# Minibinder mutations against an actinomycete aldehyde dehydrogenase

The target was a protein from Actinomycetes annotated as an aldehyde dehydrogenase, and the sequence used may be a single domain of it. The binding site comprised an exposed strand edge, the helix beside it and an adjoining sheet face. All structures and binding outcomes here were computed by structure prediction rather than measured.

Target sequence: MLMADHIVETTVPVTGVETEQDVVKCLQSLYDEFARLGLGQATFEITDEHTVLYIKHKDSIEPDLEAVDHALRAAGDYSIANT

Starting 94-residue minibinder: HRVRYYMAIGPPPKPGADKKKLARLQKKARKAAKKASVKAVDEVMDAMFEYEDNPDLKAKAVAALVKHFGLSEDEAEFLADNSGYWVVPHDVPQ

Backbone model:
């Protein structure tokens, strides 16, 4: 291994994701998109006030947030927040 | 309070893989992750991601699972090679 890409994290605020079941539905929908887009890992963080999706990916890859939003909407009443 | 849900992505289970063993080990790992520090869970998840990208890093991923999730080396190796898609919740204290 001569050099590894840098792993960076893109922060995406989301709406509608409040429970573990919501997360599972969203991650299942995102799984196929992440493989297609070359994205690596997704982590949802839920607080009392917000839910945020963290996407870890190689810095050589630009996340397609339209595709992410589409996958969330396909999974249910979920979407990227307008912020 | 905050809760994190990590998506672990690894090689898909091989046909004929012991599905009961996989489910048991995923459950064991989820239990361990709930009690681990944020740093420990991040280390495991990063190592699994790096292994997925680079097969030469399997030993690091196995070591992280043993160290932080308390799996045996055999259990960690099985999970690393067959994890597919699974969700790991982590309650972040305070």
């Amino acid at each position: 291994m001569l050099m590894a890409d840098h792993i960076v994290e893109t922060t995406v605020p989301v709406t509608g994701v409040e429970t573990e079941q919501d997360v599972v539905k969203c991650l299942q929908s995102l799984y196929d998109e992440f493989a297609r887009l070359g994205l690596g890992q997704a982590t949802f963080e839920i607080t009392d006030e917000h839910t945020v999706l963290y996407i870890k990916h190689k810095d050589s890859i630009e996340p397609d947030l339209e595709a992410v939003d589409h996958a969330l909407r396909a999974a249910g009443d979920y979407s990227i927040a307008n912020t | 309070h905050r809760v994190r849900y990590y998506m672990a992505i690894g090689p898909p289970p091989k046909p004929g893989a012991d599905k009961k063993k996989l489910a048991r080990l995923q459950k064991k790992a989820r239990k361990a992750a709930k009690k681990a520090s944020v740093k420990a869970v991040d280390e495991v998840m990063d190592a699994m991601f790096e292994y997925e990208d680079n097969p030469d890093l399997k030993a690091k991923a196995v070591a992280a699972l043993v160290k932080h999730f308390g799996l045996s080396e055999d259990e960690a190796e099985f999970l690393a090679d067959n994890s597919g898609y699974w969700v790991v919740p982590h309650d972040v204290p305070q």

In the starting model, the binder's first strand paired with the target's edge, with Val3, Tyr5 and Met7 forming backbone hydrogen bonds to target Ile46, Phe44 and Ala42, respectively. Tyr85 and Val87 on its second strand met the target helix, and its second helix lay over the sheet near target Lys56.

Every mutation below is in the binder. Each round was built on and compared with the best design so far, called the reference.

## Round 1: M7W/I9N

Binder Met7 rested against target Leu27 and Ala42, and binder Ile9 against target Tyr31. Introducing M7W/I9N was predicted to leave binding intact, so the reference stayed. Trp7 touched target Thr43 instead and lacked the backbone bond to Ala42, while Asn9 hydrogen-bonded to target Gln41. Binder Arg4 and Val87 also lost some packing. The new contacts may have offset the losses.

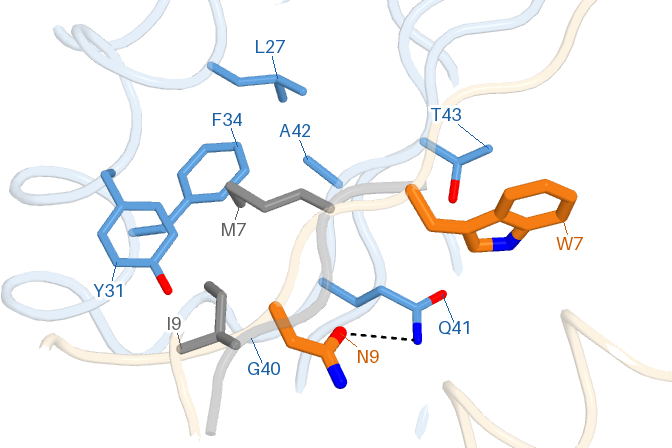
M7W/I9N near target Leu27, Tyr31, Gln41, Ala42 and Thr43, with old side chains in gray, new ones in orange and target residues in blue. Throughout, dashed lines are the polar contacts of just the one model drawn; the description keeps to bonds found in a majority of the models.

## Round 2: M7N/F49H

This round changed Met7 again, along with binder Phe49, which covered target Ile7, Gly40 and Lys56. The computed verdict on M7N/F49H was detrimental, and the variant could not be placed reliably on the target. Making two hydrophobic contacts more polar probably cost favorable burial, though their shares could not be separated.

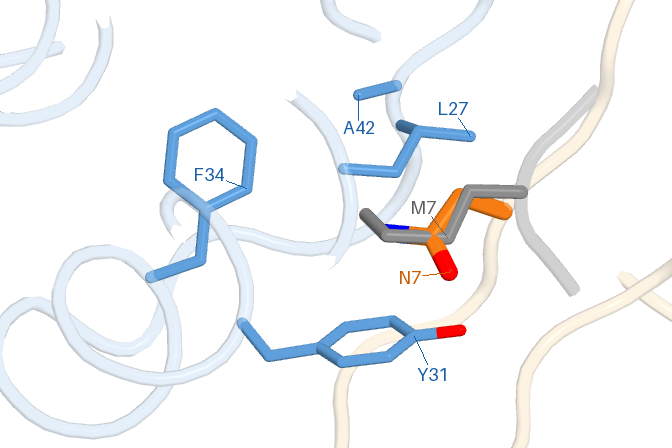
M7N beside target Leu27, Tyr31, Phe34 and Ala42.

## Round 3: F49W

F49W alone enlarged the aromatic ring lying on target Ile7, Gly40 and Lys56. In silico it looked like a wash and was not kept. Trp49 met the same residues, suggesting that the patch had room for either ring.

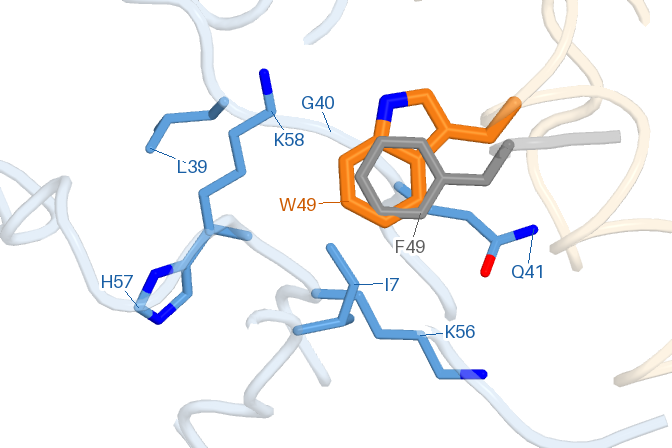
F49W among target Ile7, Gly40, Gln41 and Lys56.

## Round 4: Y6S

Binder Tyr6 leaned on target Thr43 across the paired strands. Introducing Y6S lowered predicted binding and left the binder's position uncertain. Serine is small and favors strands less than tyrosine, so it may have both uncovered Thr43 and loosened the binder's pairing strand.

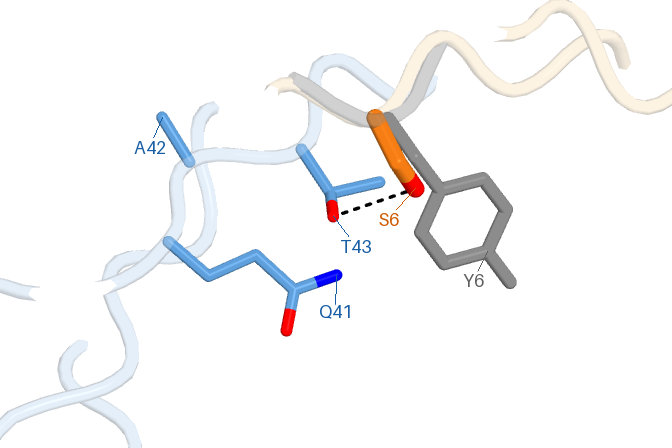
Y6S opposite target Gln41, Ala42 and Thr43.

## Round 5: R4E/D53E

Binder Arg4 formed a salt bridge with target Glu45, and binder Asp53 formed one with target Lys58. R4E/D53E was judged detrimental in the prediction, which gave no dependable arrangement of the complex. Placing a negative charge opposite Glu45 seemed the likelier cause, since D53E preserved its charge, but neither was tested alone.

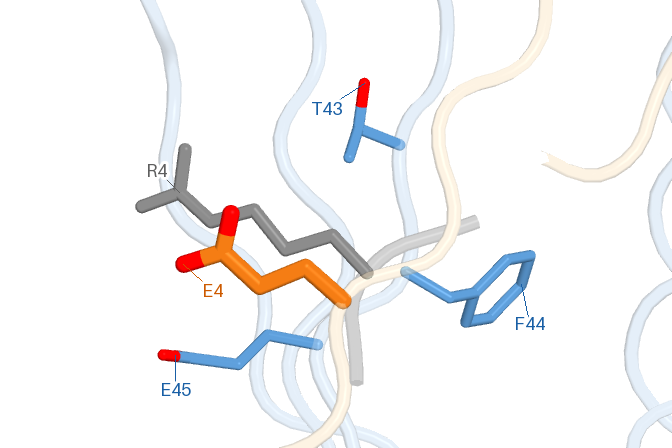
R4E opposite target Thr43, Phe44 and Glu45.

## Round 6: F49W/Y85F

The larger ring at position 49, over target Ile7, Gly40 and Lys56, returned with a mutation of binder Tyr85. That tyrosine lay along target Leu27, Gln28 and Tyr31 and hydrogen-bonded to the Gln28 backbone. In silico, F49W/Y85F looked like an upgrade, and it became the reference.

Trp49 added a contact with target Gln41, while Phe85 kept the helix packing without the hydrogen bond. Because F49W alone had been neutral, the gain pointed to Y85F, by itself or in concert with the tryptophan. The hydroxyl may have cost more to bury than its bond repaid.

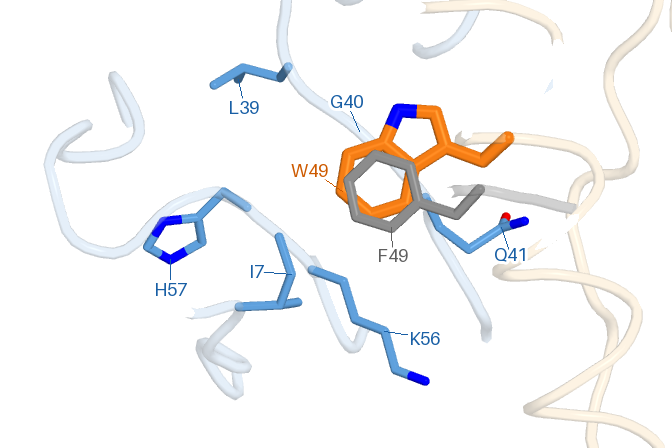
F49W beside target Ile7, Gly40, Gln41 and Lys56.

## Round 7: M7I/D46M

In the new reference, binder Met7 reached target Leu27, Tyr31, Phe34 and Ala42, with backbone bonds to Gln41 and Ala42. Binder Asp46 formed a salt bridge with target Lys56. Introducing M7I/D46M weakened predicted binding.

Ile7 in the binder lost Phe34 and both backbone bonds. Met46 touched target Ile7 and Lys56 but could not pair charges. New salt bridges, from binder Arg30 to target Glu20 and binder Asp42 to target Lys56, apparently did not compensate. Either mutation could have been responsible.

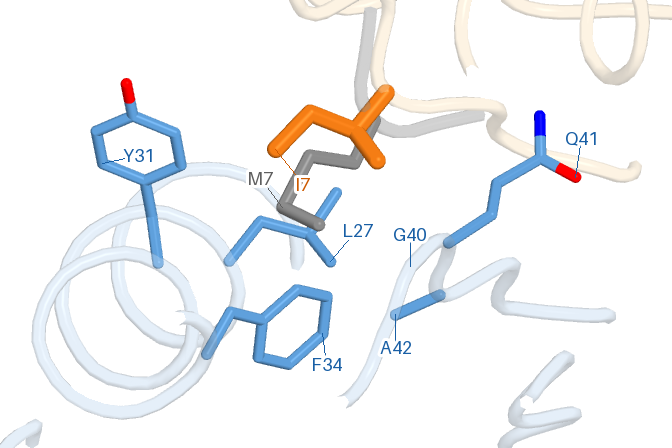
M7I near target Leu27, Tyr31, Phe34 and Ala42.

## Round 8: M45L/F85L

Binder Met45 only grazed target Gln41, whereas Phe85 spanned target Leu27, Gln28 and Tyr31. The modelled effect of M45L/F85L was detrimental. Leu45 settled against Gln41 and binder Asp42 gained a salt bridge to target Lys56, but Leu85 missed Leu27 and binder Met7 lost Tyr31. Thinner coverage of the helix was a plausible cause, although M45L may have contributed.

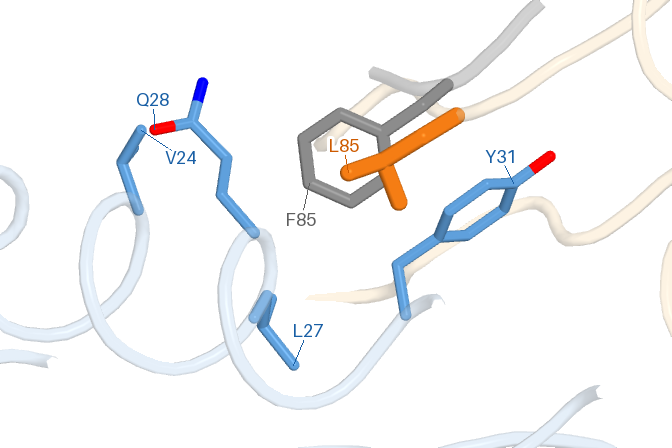
F85L facing target Val24, Leu27, Gln28 and Tyr31.

## Round 9: H1Q/W49L

Binder His1 brushed target Ile46, Thr47 and Asp48, while Trp49 covered target Ile7, Gly40, Gln41 and Lys56. Checked in silico, H1Q/W49L looked like a downgrade, with no trustworthy placement. Given how little His1 touched, W49L was the stronger suspect. Together with the phenylalanine, tryptophan and histidine variants, this suggested a preference for a broad, hydrophobic ring.

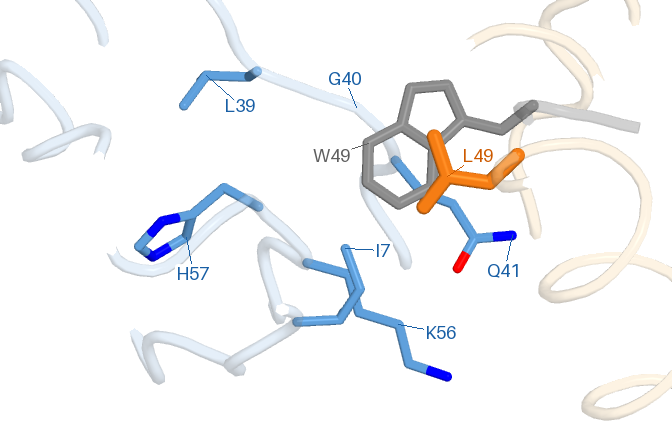
W49L near target Ile7, Gly40, Gln41 and Lys56.

## Round 10: Y5F

Binder Tyr5 nestled against target Glu20, Val23 and Ile46, with its backbone bonded to Phe44. Introducing Y5F left predicted binding about the same, and the tyrosine stayed. Phe5 preserved all these contacts, so the hydroxyl appeared dispensable.

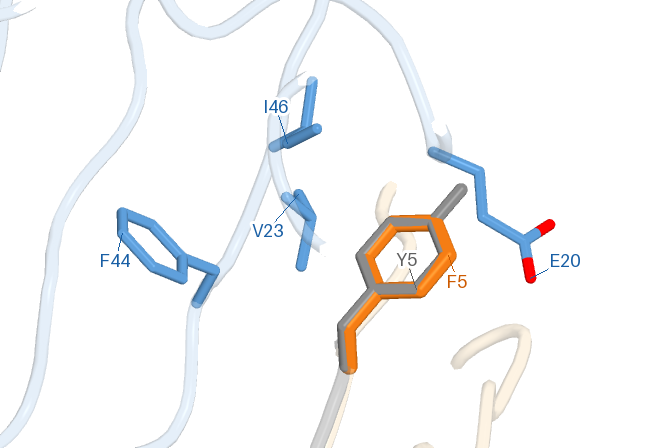
Y5F among target Glu20, Val23, Phe44 and Ile46.

## Round 11: R4K/D42H

Binder Arg4 lay across target Thr43 and Glu45, pairing charges with the latter, while binder Asp42 had no lasting contact with the target. The computed verdict on R4K/D42H was detrimental, and the docking became uncertain. Lysine kept the charge but may have lacked arginine's reach and hydrogen-bonding geometry. Alternatively, losing an acid near target Lys56 may have hurt.

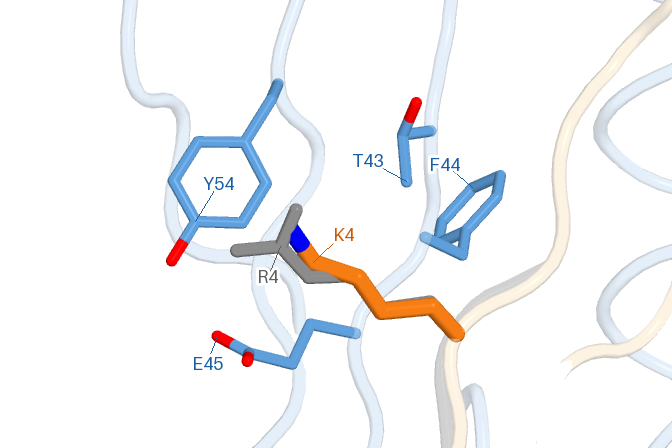
R4K near target Thr43, Glu45 and Tyr54.

## Round 12: Y6L/F85L

This pair replaced binder Tyr6, on target Thr43, and Phe85, on target Leu27, Gln28 and Tyr31. In silico, Y6L/F85L looked like a severe downgrade, and no convincing complex emerged. F85L had appeared in a milder loss in round 8, so removing rings from both the strand and helix contacts probably compounded the damage.

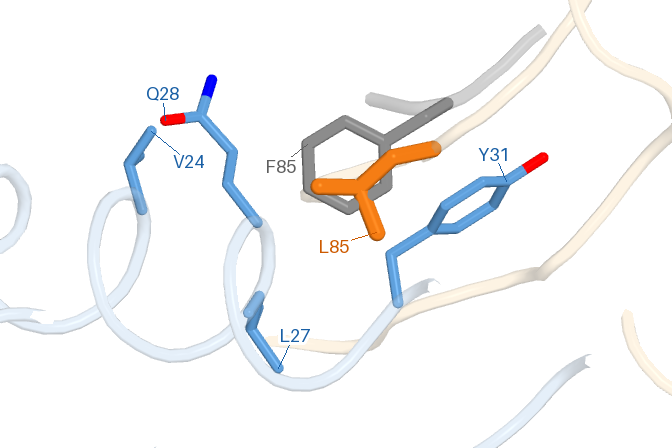
F85L alongside target Val24, Leu27, Gln28 and Tyr31.

## Round 13: R2Y/Y5T

Binder Arg2 touched target Thr47 and formed a salt bridge with Glu45, while Tyr5 sat against target Glu20, Val23 and Ile46. Introducing R2Y/Y5T reduced predicted binding and left the binding mode unresolved. The pair removed both a complementary charge and the ring that Y5F had preserved, and either loss could have explained the result.

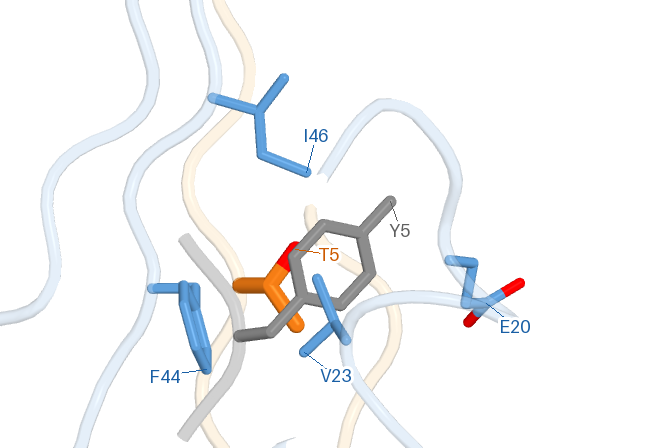
Y5T near target Glu20, Val23, Phe44 and Ile46.

## Round 14: W86F/H90N

Binder Trp86 and His90 both belonged to the second strand, and neither consistently touched the target. The computed verdict on W86F/H90N was strongly beneficial, and it became the reference. Phe86 and Asn90 made no persistent target contacts either, so contacts did not explain the gain. One or both may have helped the binder's own sheet hold Phe85 and Val87 in place.

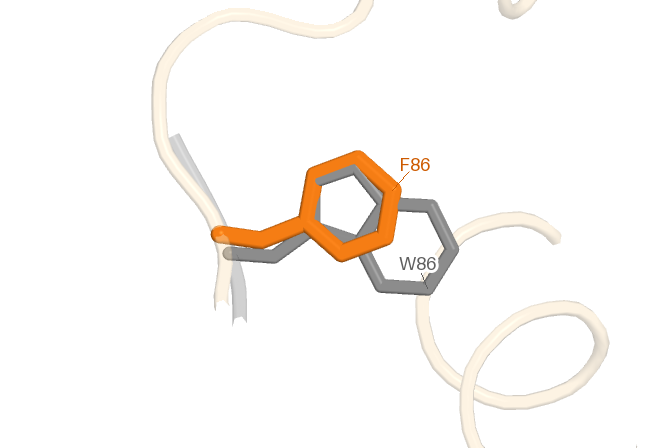
W86F, with no target residue close enough to be drawn.

## Round 15: D42E

Binder Asp42, in the second helix, still had no regular partner on the target. Checked in silico, D42E looked like an upgrade and was carried forward as the reference. Glu42 just reached target Lys56, while the backbone bond from binder Met7 to target Gln41 disappeared. The longer side chain may have brought its charge nearer the lysine, or suited the helix better than aspartate.

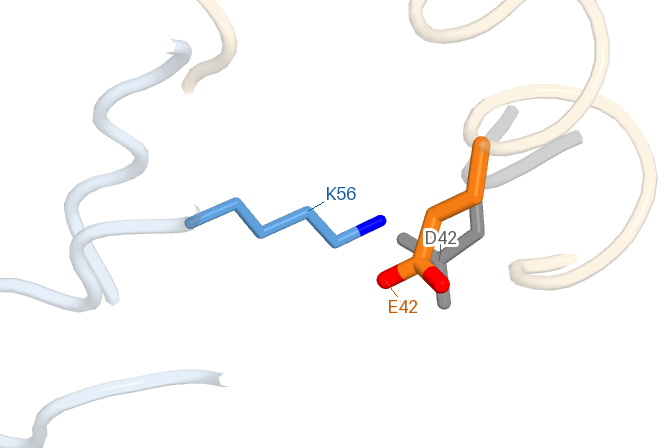
D42E near target Lys56.

## Round 16: M7P

Binder Met7 now contacted target Leu27, Tyr31, Phe34 and Ala42. Introducing M7P was predicted to leave binding roughly intact, and the reference was retained.

Of those partners, Pro7 kept only Leu27. Binder Trp49 lost target Ile7 and Lys56, binder Met45 lost its backbone bond to target Gln41, and binder Glu52 gained a hydrogen bond to target Tyr31. These contacts did not readily explain the neutral result, though, as in round 1, the interface seemed able to rearrange around position 7.

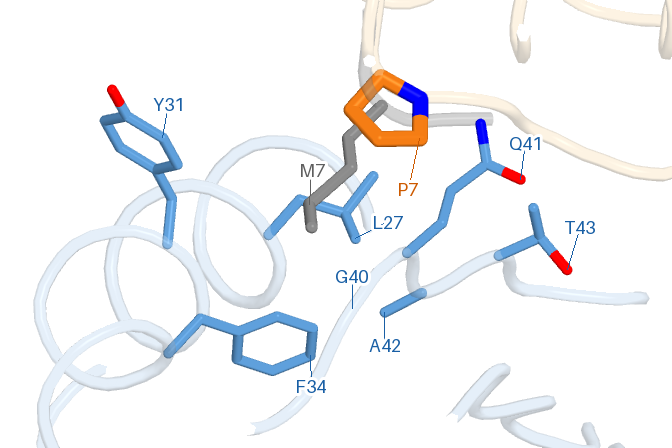
M7P near target Leu27, Tyr31, Phe34 and Ala42.

## The final design

The best design came from round 15 and carried D42E/F49W/Y85F/W86F/H90N. Its predicted binding was far better than that of the starting design, and its interface was modelled with confidence.

Final sequence: HRVRYYMAIGPPPKPGADKKKLARLQKKARKAAKKASVKAVEEVMDAMWEYEDNPDLKAKAVAALVKHFGLSEDEAEFLADNSGFFVVPNDVPQ

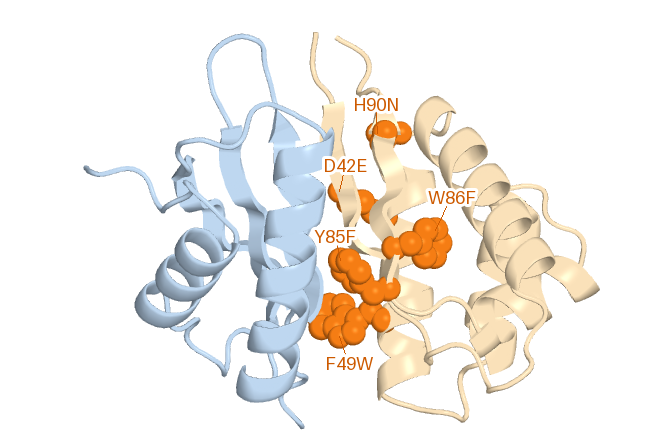
The final complex, with the target in pale blue, the binder in pale orange and side chains that differ from the start as orange spheres.

## What the predictions favored at this target

The predictions favored a binder strand paired through Val3 and Tyr5 with target Ile46 and Phe44, and arginines at binder positions 2 and 4 facing target Glu45. Aromatic binder residues covered the neighboring surfaces: Tyr or Phe at 5 against target Val23 and Ile46, Tyr6 on target Thr43, Phe or Trp at 49 over target Ile7 and Gly40, and Phe85 along target Leu27, Gln28 and Tyr31.

Binder Met7, Ile9 and Val87 completed the helix contact, although position 7 also tolerated proline, and tryptophan alongside I9N. Near target Lys56, the favored binder residues were acidic, Asp46 and Glu42. Away from the interface, Phe86 and Asn90 together gave the largest predicted gain.

The changes to avoid were replacing the interface aromatics with smaller or more polar side chains, substituting the arginines and removing the acids near target Lys56. Apart from Y6S, those warnings came from paired mutations, so the cost at each individual position remained an inference.